# Nanobody mutations against an HMA domain-containing protein

The target is an HMA domain-containing protein from Mesangiospermae.

Target sequence, possibly one domain of the protein: MKQKVVIRITLNNGKKNARSKAMQIAVGLQGVESVALQGEDNNQIVVVGDSIDSVNLTSLLRKKVGSAGLTSVSPVSTEGEKQKQETKPSESGIQ

Starting nanobody, numbered sequentially like the target: EVQLQASGGGFVQPGGSLRLSCAASGSTFSDYKMGWFRQAPGKEREFVSAIFRSGTGRSYYADSVKGRFTISRDNSKNTVYLQMNSLRAEDTATYYCAPVTPGLDDDYDGYWGQGTQVTVSS

The two are predicted to dock like this:
Amino acid sequence: MKQKVVIRITLNNGKKNARSKAMQIAVGLQGVESVALQGEDNNQIVVVGDSIDSVNLTSLLRKKVGSAGLTSVSPVSTEGEKQKQETKPSESGIQ
Amino acid sequence: EVQLQASGGGFVQPGGSLRLSCAASGSTFSDYKMGWFRQAPGKEREFVSAIFRSGTGRSYYADSVKGRFTISRDNSKNTVYLQMNSLRAEDTATYYCAPVTPGLDDDYDGYWGQGTQVTVSS
């Protein structure tokens, strides 16, 4: 199953090459097909791949790089049909 | 045990170009992602670029080198290359090649071998 994983990196002092180390970790993870940096100052890592272990990736980033937070994991379709947020099943919020 | 030899480093002026080579000894690396890393004196080793195993694998680059460096591989020669263009003083470092795995510890110096020195100075 192809997935898109977005992880936000928070650096306390950017001189530790944290983005570069984060890229190294993401590229090396099994199943990864692409890695890109996004966001202002390139502080988000976007990983696309097959059967990505997003928990392990976030854990490695926290261990090796510093602050890292998993922002989203979503399935990837060819048409980018929408930025689907799993947080809005509108029914659950009404009661 | 890793048997990798990086070569092709040297002295070059800013704006210049240099091509690094990394030949695998004693084994075939066609089945692995291969990468270039660099370390300047007094700094942590940093990721530079990586290329997927054989075929039409994707290439990845650190932000600081994107658009200037190009990684490639020749699986018939078990060799990975790094073409470095538009070199800057900040690119001065010892460059290493190694398999790219998420399990790398911070710094295991025996793992990296000797590397090849690149010096960019006016």

All structures and binding outcomes here are predictions, with no measured affinities behind them.

## Phe52→Arg

With Phe52→Arg in the binder's CDR2, the design ranks lower than its parent, the starting nanobody. Phe52 rests against the target's Val32 and Glu33, whereas the arginine variant has no reliable docked position. Arginine might seem a good partner for Glu33, but the flat, nonpolar ring probably matters more.

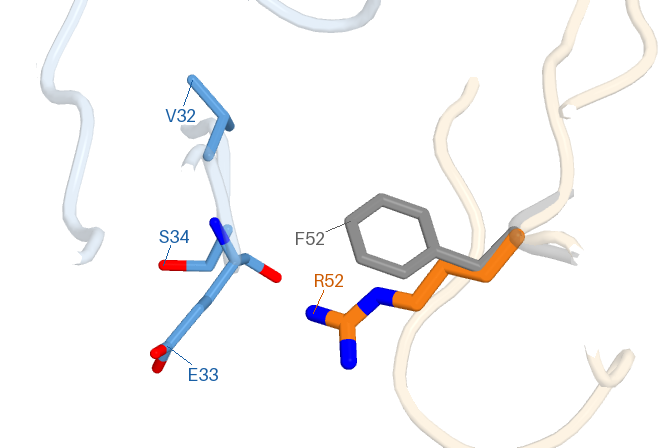
Phe52→Arg beside target Val32, Glu33 and Ser34, with the old side chain gray, the new one orange and target residues blue. Dashes in these pictures mark polar contacts in a single prediction; some don't hold up in repeat predictions, and the text doesn't count them.

## Lys33→Asp

Lys33→Asp, in CDR1, is predicted to destabilize the complex. The lysine lies against target Val27 and hydrogen-bonds to the backbone of Val27 and Leu29, where a helix gives way to a loop. The mutant cannot be placed confidently. Backbone carbonyls at a helix end welcome a positive donor, so a short, negative aspartate is likely a poor match.

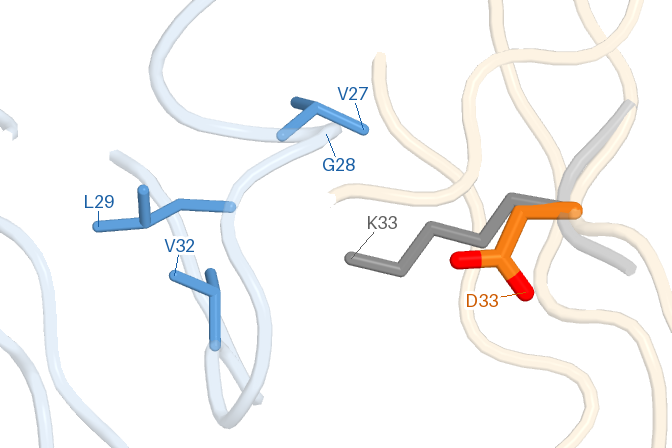
Lys33→Asp near target Val27, Gly28, Leu29 and Val32.

## Phe52→Trp/Val100→Tyr

Predicted binding is reduced by Phe52→Trp/Val100→Tyr, which enlarges side chains in CDR2 and CDR3. In the parent, Phe52 meets target Val32 and Glu33, while Val100 only grazes Gln24, Val27 and Gly28. The variant's binding mode is uncertain. Crowding is plausible, but either mutation could be responsible.

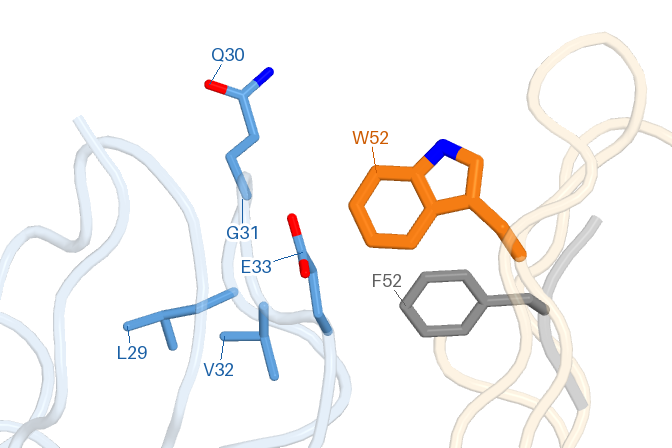
Phe52→Trp with the target stretch from Leu29 to Glu33.

## Phe52→Arg/Pro102→Leu

The modelled interface deteriorates with Phe52→Arg/Pro102→Leu. This replaces both the ring on target Val32 and Glu33 and the CDR3 proline on Gly28 and Leu29, and no dependable complex emerges. Since Arg52 is already unfavorable alone, we learn little about the leucine.

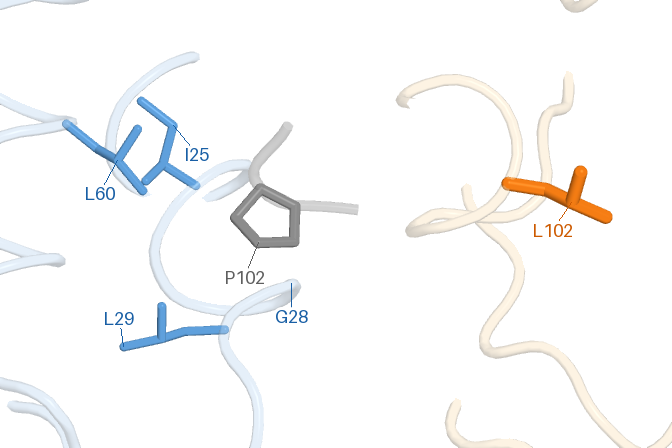
Pro102→Leu near target Ile25, Gly28, Leu29 and Leu60.

## Lys33→Tyr/Leu104→Ile

Lys33→Tyr/Leu104→Ile ranks below the parent. There, CDR3's Leu104 merely brushes target Gln24, while Lys33 bonds to the backbone of Val27 and Leu29. The new contacts are too uncertain to read. Losing the lysine's charged tip seems the likelier cause, though the mutations are not separated.

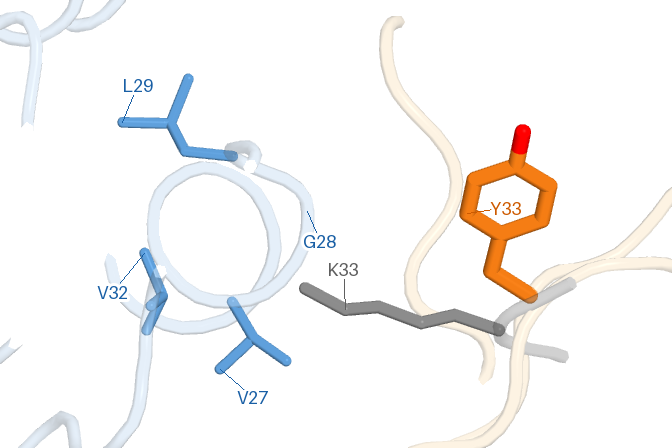
Lys33→Tyr facing target Val27, Gly28, Leu29 and Val32.

## Asp106→Gln

Predicted affinity is lower with Asp106→Gln in CDR3. The aspartate forms a salt bridge with target Lys64, and the glutamine variant finds no convincing placement. A neutral amide may give up the charge attraction without offering anything in exchange.

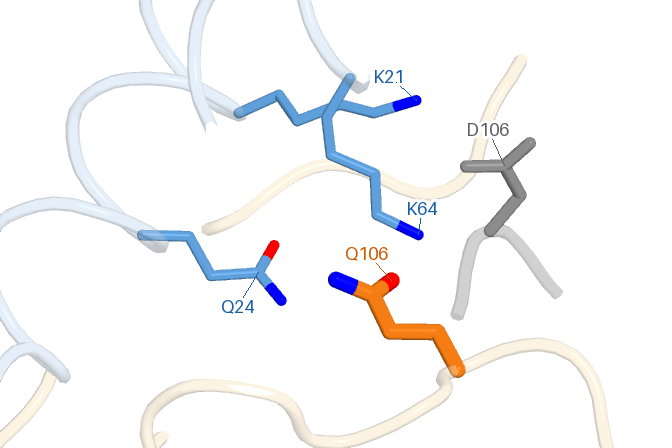
Asp106→Gln with target Lys21, Gln24 and Lys64.

## Phe52→Val/Arg58→Asn

Shortening two CDR2 side chains with Phe52→Val/Arg58→Asn reduces predicted binding. In the parent, Phe52 covers target Val32 and Glu33, and Arg58 hydrogen-bonds to the Glu33 backbone while leaning on Ser34, both in a strand. The variant has no trustworthy pose. Valine may be too small to replace the ring, but this pair alone cannot assign the loss.

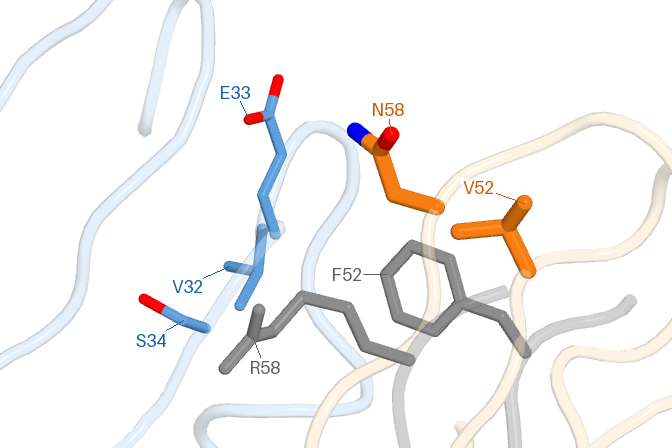
Phe52→Val/Arg58→Asn alongside target Val32, Glu33 and Ser34.

## Pro102→Ala

Pro102→Ala improves the modelled interface and becomes the new parent. Where the CDR3 proline sat against target Gly28 and Leu29, alanine makes a hydrogen bond to Gln24 through its backbone. Nearby, binder Leu104 gains contact with target Ile25. Proline restricts the main chain and has no amide hydrogen, so a small residue without these limits probably lets the loop fit the target helix better.

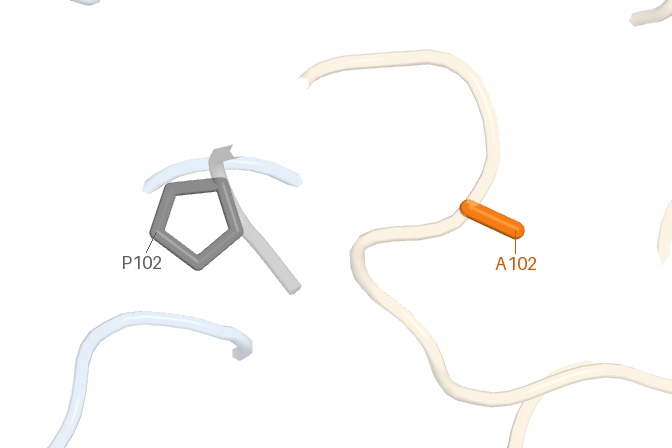
Pro102→Ala, with no target residue near enough to be drawn.

## Arg58→Lys

With Arg58→Lys, predicted binding is essentially unchanged, and the parent stays. Arginine bonds to the backbone of target Glu33 and touches Ser34; lysine only skims them. That this costs so little suggests the arginine's contacts bring little net benefit.

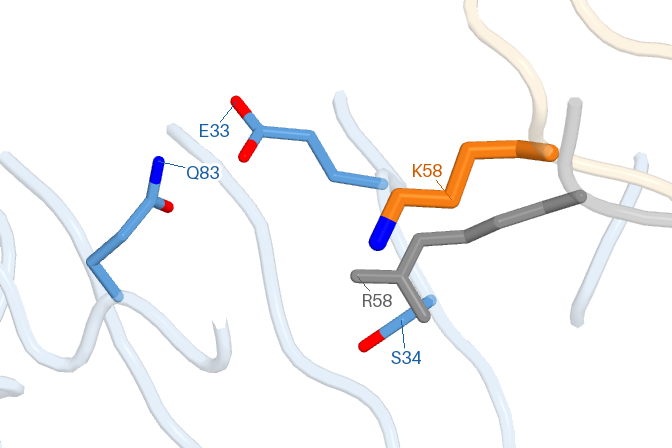
Arg58→Lys near target Glu33, Ser34 and Gln83.

## Val100→Tyr

On its own, Val100→Tyr ranks far lower. In the current parent, the valine sits against target Val27 and its backbone hydrogen-bonds to Gln24. With tyrosine, the docking becomes unreliable. The space beside the helix appears too tight for an aromatic ring, which may also account for the earlier Phe52→Trp/Val100→Tyr result.

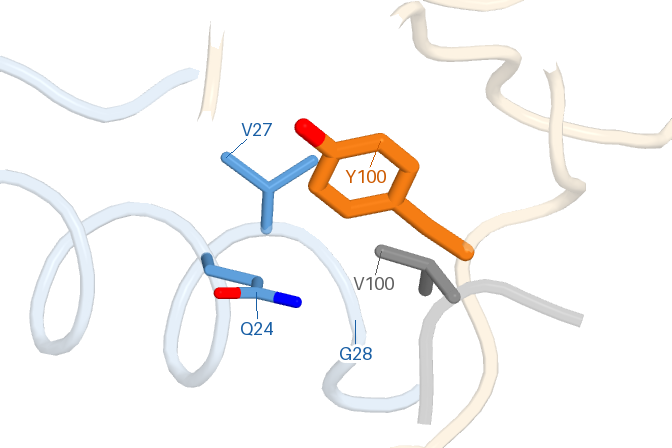
Val100→Tyr beside target Gln24, Val27 and Gly28.

## Arg58→Asn

Arg58→Asn, this time alone, is predicted to stabilize the complex and is carried forward with Ala102. Asparagine keeps both the hydrogen bond to the target's Glu33 backbone and the contact with Ser34, but the nanobody shifts. Framework Phe47 gains a backbone hydrogen bond to target Ser20 and contact with Val27, and Phe52 reaches Ser34. In exchange, binder Tyr60 loses its hydrogen bond and packing with Val35, and binder Asp63 its salt bridge with Arg19.

A shorter side chain making the same bond may let the phenylalanines settle closer. The result also points to Val52 as the liability in Phe52→Val/Arg58→Asn, although that design had a different parent.

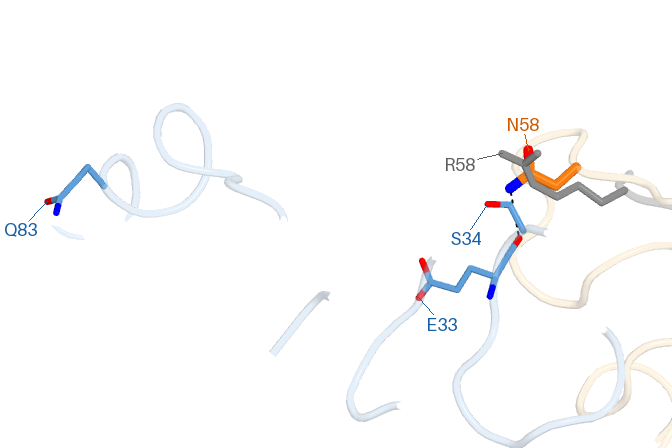
Arg58→Asn next to target Glu33, Ser34 and Gln83.

## Lys33→Thr

The modelled interface deteriorates with Lys33→Thr. In this parent, lysine rests on target Val27 and bonds to the backbone of Val27, Leu29 and Val32; threonine hardly reaches Val27. The pose moves, and although binder Leu104 picks up Ile25, Ala102 loses it, and the hydrogen bonds from Phe47 to Ser20 and Asn58 to Glu33 disappear. Polarity alone seems insufficient without lysine's length and charge.

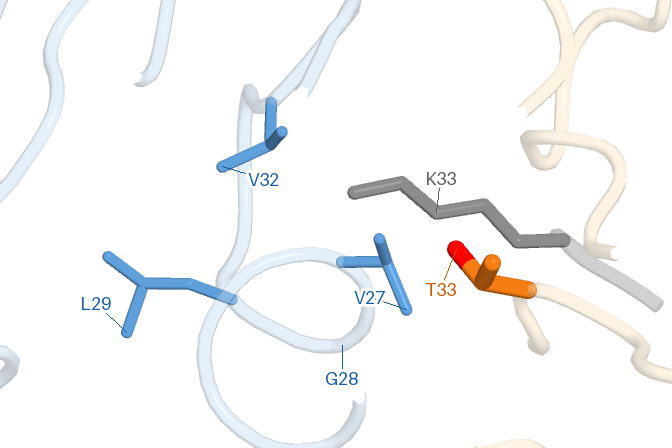
Lys33→Thr opposite target Val27, Gly28, Leu29 and Val32.

## Val100→Gln/Ala102→Tyr

Predicted affinity is much lower for Val100→Gln/Ala102→Tyr. The parent's Val100 fits against target Gln24 and Val27, while Ala102 nestles by Ile25 and Leu29 and shares a main-chain hydrogen bond with Gly28. No credible pose is found for the variant. Larger side chains probably hold CDR3 away from the helix, though their separate effects are unknown.

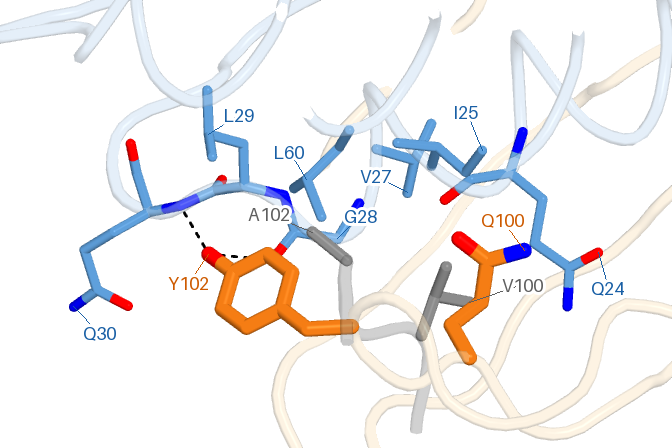
Val100→Gln/Ala102→Tyr among target residues including Gln24, Ile25, Val27, Gly28 and Leu29.

## Phe52→Leu

Phe52→Leu sharply reduces predicted binding. Phenylalanine now spans target Val27, Val32, Glu33 and Ser34, of which leucine retains only Glu33. The nanobody shifts and regains the salt bridge from its Asp63 to Arg19, but Phe47 loses its hold on Ser20 and Val27, and Leu104 comes off Gln24. Being hydrophobic is apparently not enough: the broad ring seems to brace the whole arrangement.

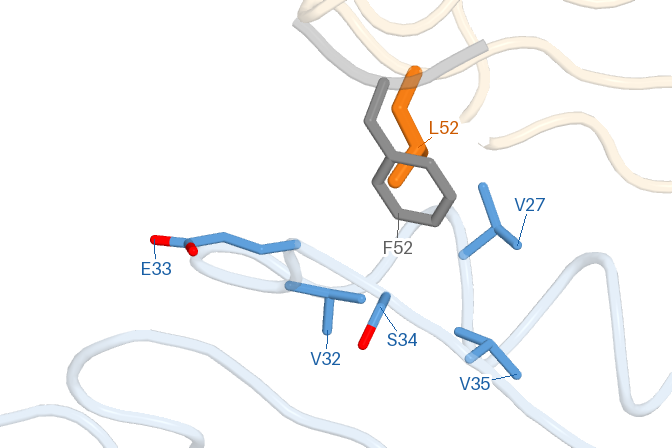
Phe52→Leu by target Val27 and the stretch from Val32 to Val35.

## Lys33→Phe

Lys33→Phe is predicted to destabilize the complex severely. Phenylalanine cannot reproduce the lysine's hydrogen bonds to the backbone of target Val27, Leu29 and Val32, and the variant's position is unresolved. Like Asp, Tyr and Thr, it lacks a positive amine on a long tether, which is probably what this site needs.

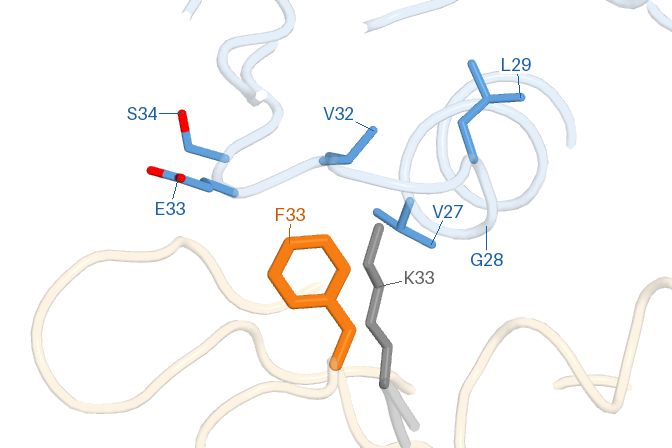
Lys33→Phe near target Val27 to Leu29 and Val32 to Ser34.

## Gly103→Glu/Asp106→Leu

The CDR3 pair Gly103→Glu/Asp106→Leu ranks higher and is kept. Gly103 has no consistent target contact, and glutamate only brushes Gln24. Asp106, which in this parent forms a salt bridge with target Lys21, gives way to a leucine lying against Ser20 and Lys21. Binder Asp107 takes over the salt bridge, and the backbones of Thr101 and Leu104 gain hydrogen bonds to Gln24, while framework Phe37 loses touch with that residue.

Leucine may succeed where glutamine did not because it adds nonpolar packing while a neighbor supplies the charge. However, the parents differ, and replacing a flexible glycine could also reshape the loop, so neither mutation can take the credit alone.

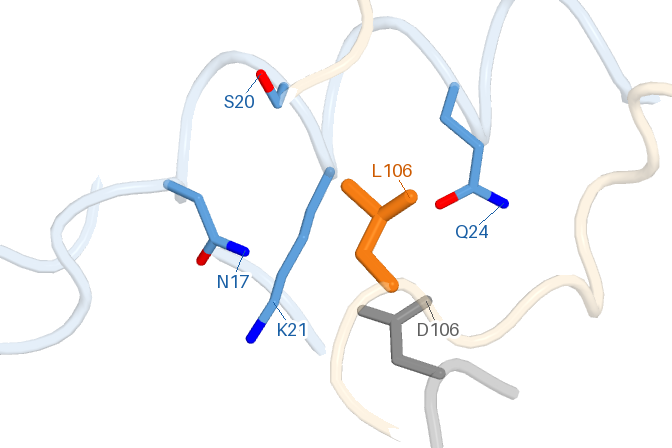
Asp106→Leu with target Asn17, Ser20, Lys21 and Gln24.

## The resulting nanobody

The best design carries Arg58→Asn/Pro102→Ala/Gly103→Glu/Asp106→Leu. It ranks far above the starting nanobody, with moderate confidence in its modelled interface.

Final sequence: EVQLQASGGGFVQPGGSLRLSCAASGSTFSDYKMGWFRQAPGKEREFVSAIFRSGTGNSYYADSVKGRFTISRDNSKNTVYLQMNSLRAEDTATYYCAPVTAELDLDYDGYWGQGTQVTVSS

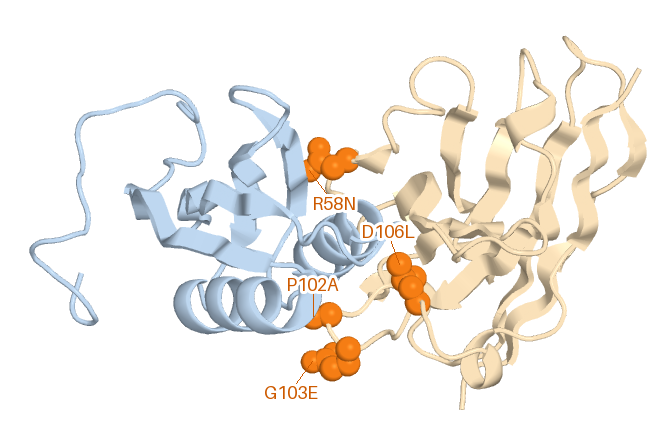
The final complex, with the target pale blue, the binder pale orange and the mutated side chains as orange spheres.

## What this target wants from a binder

The predictions favor a binder that follows the target helix around Ser20 to Gly28 and bonds to exposed backbone just beyond it. At binder position 33 they favor lysine, which reaches the backbone of target Val27, Leu29 and Val32. At 52 they favor phenylalanine, bridging from Val27 to the strand at Glu33 and Ser34. At 58, a compact asparagine does better than arginine at that same strand.

In CDR3, the models prefer a small Val100 and Ala102, with the loop's backbone hydrogen-bonding to target Gln24 and Gly28. Leu106 against Ser20 and Lys21 is favored together with Glu103, while Asp107 pairs with Lys21. The framework also contributes, though its positions are untested: Phe47 and Tyr60 cover target Met23 and Val27, Glu44 and Arg45 bond to Asn17, and Asp63 to Asn42.

The predictions argue against replacing Lys33 or Phe52, adding bulk at 100, keeping proline at 102, or putting glutamine alone at 106. Large side chains at 102 also look risky, although they appear only alongside other mutations.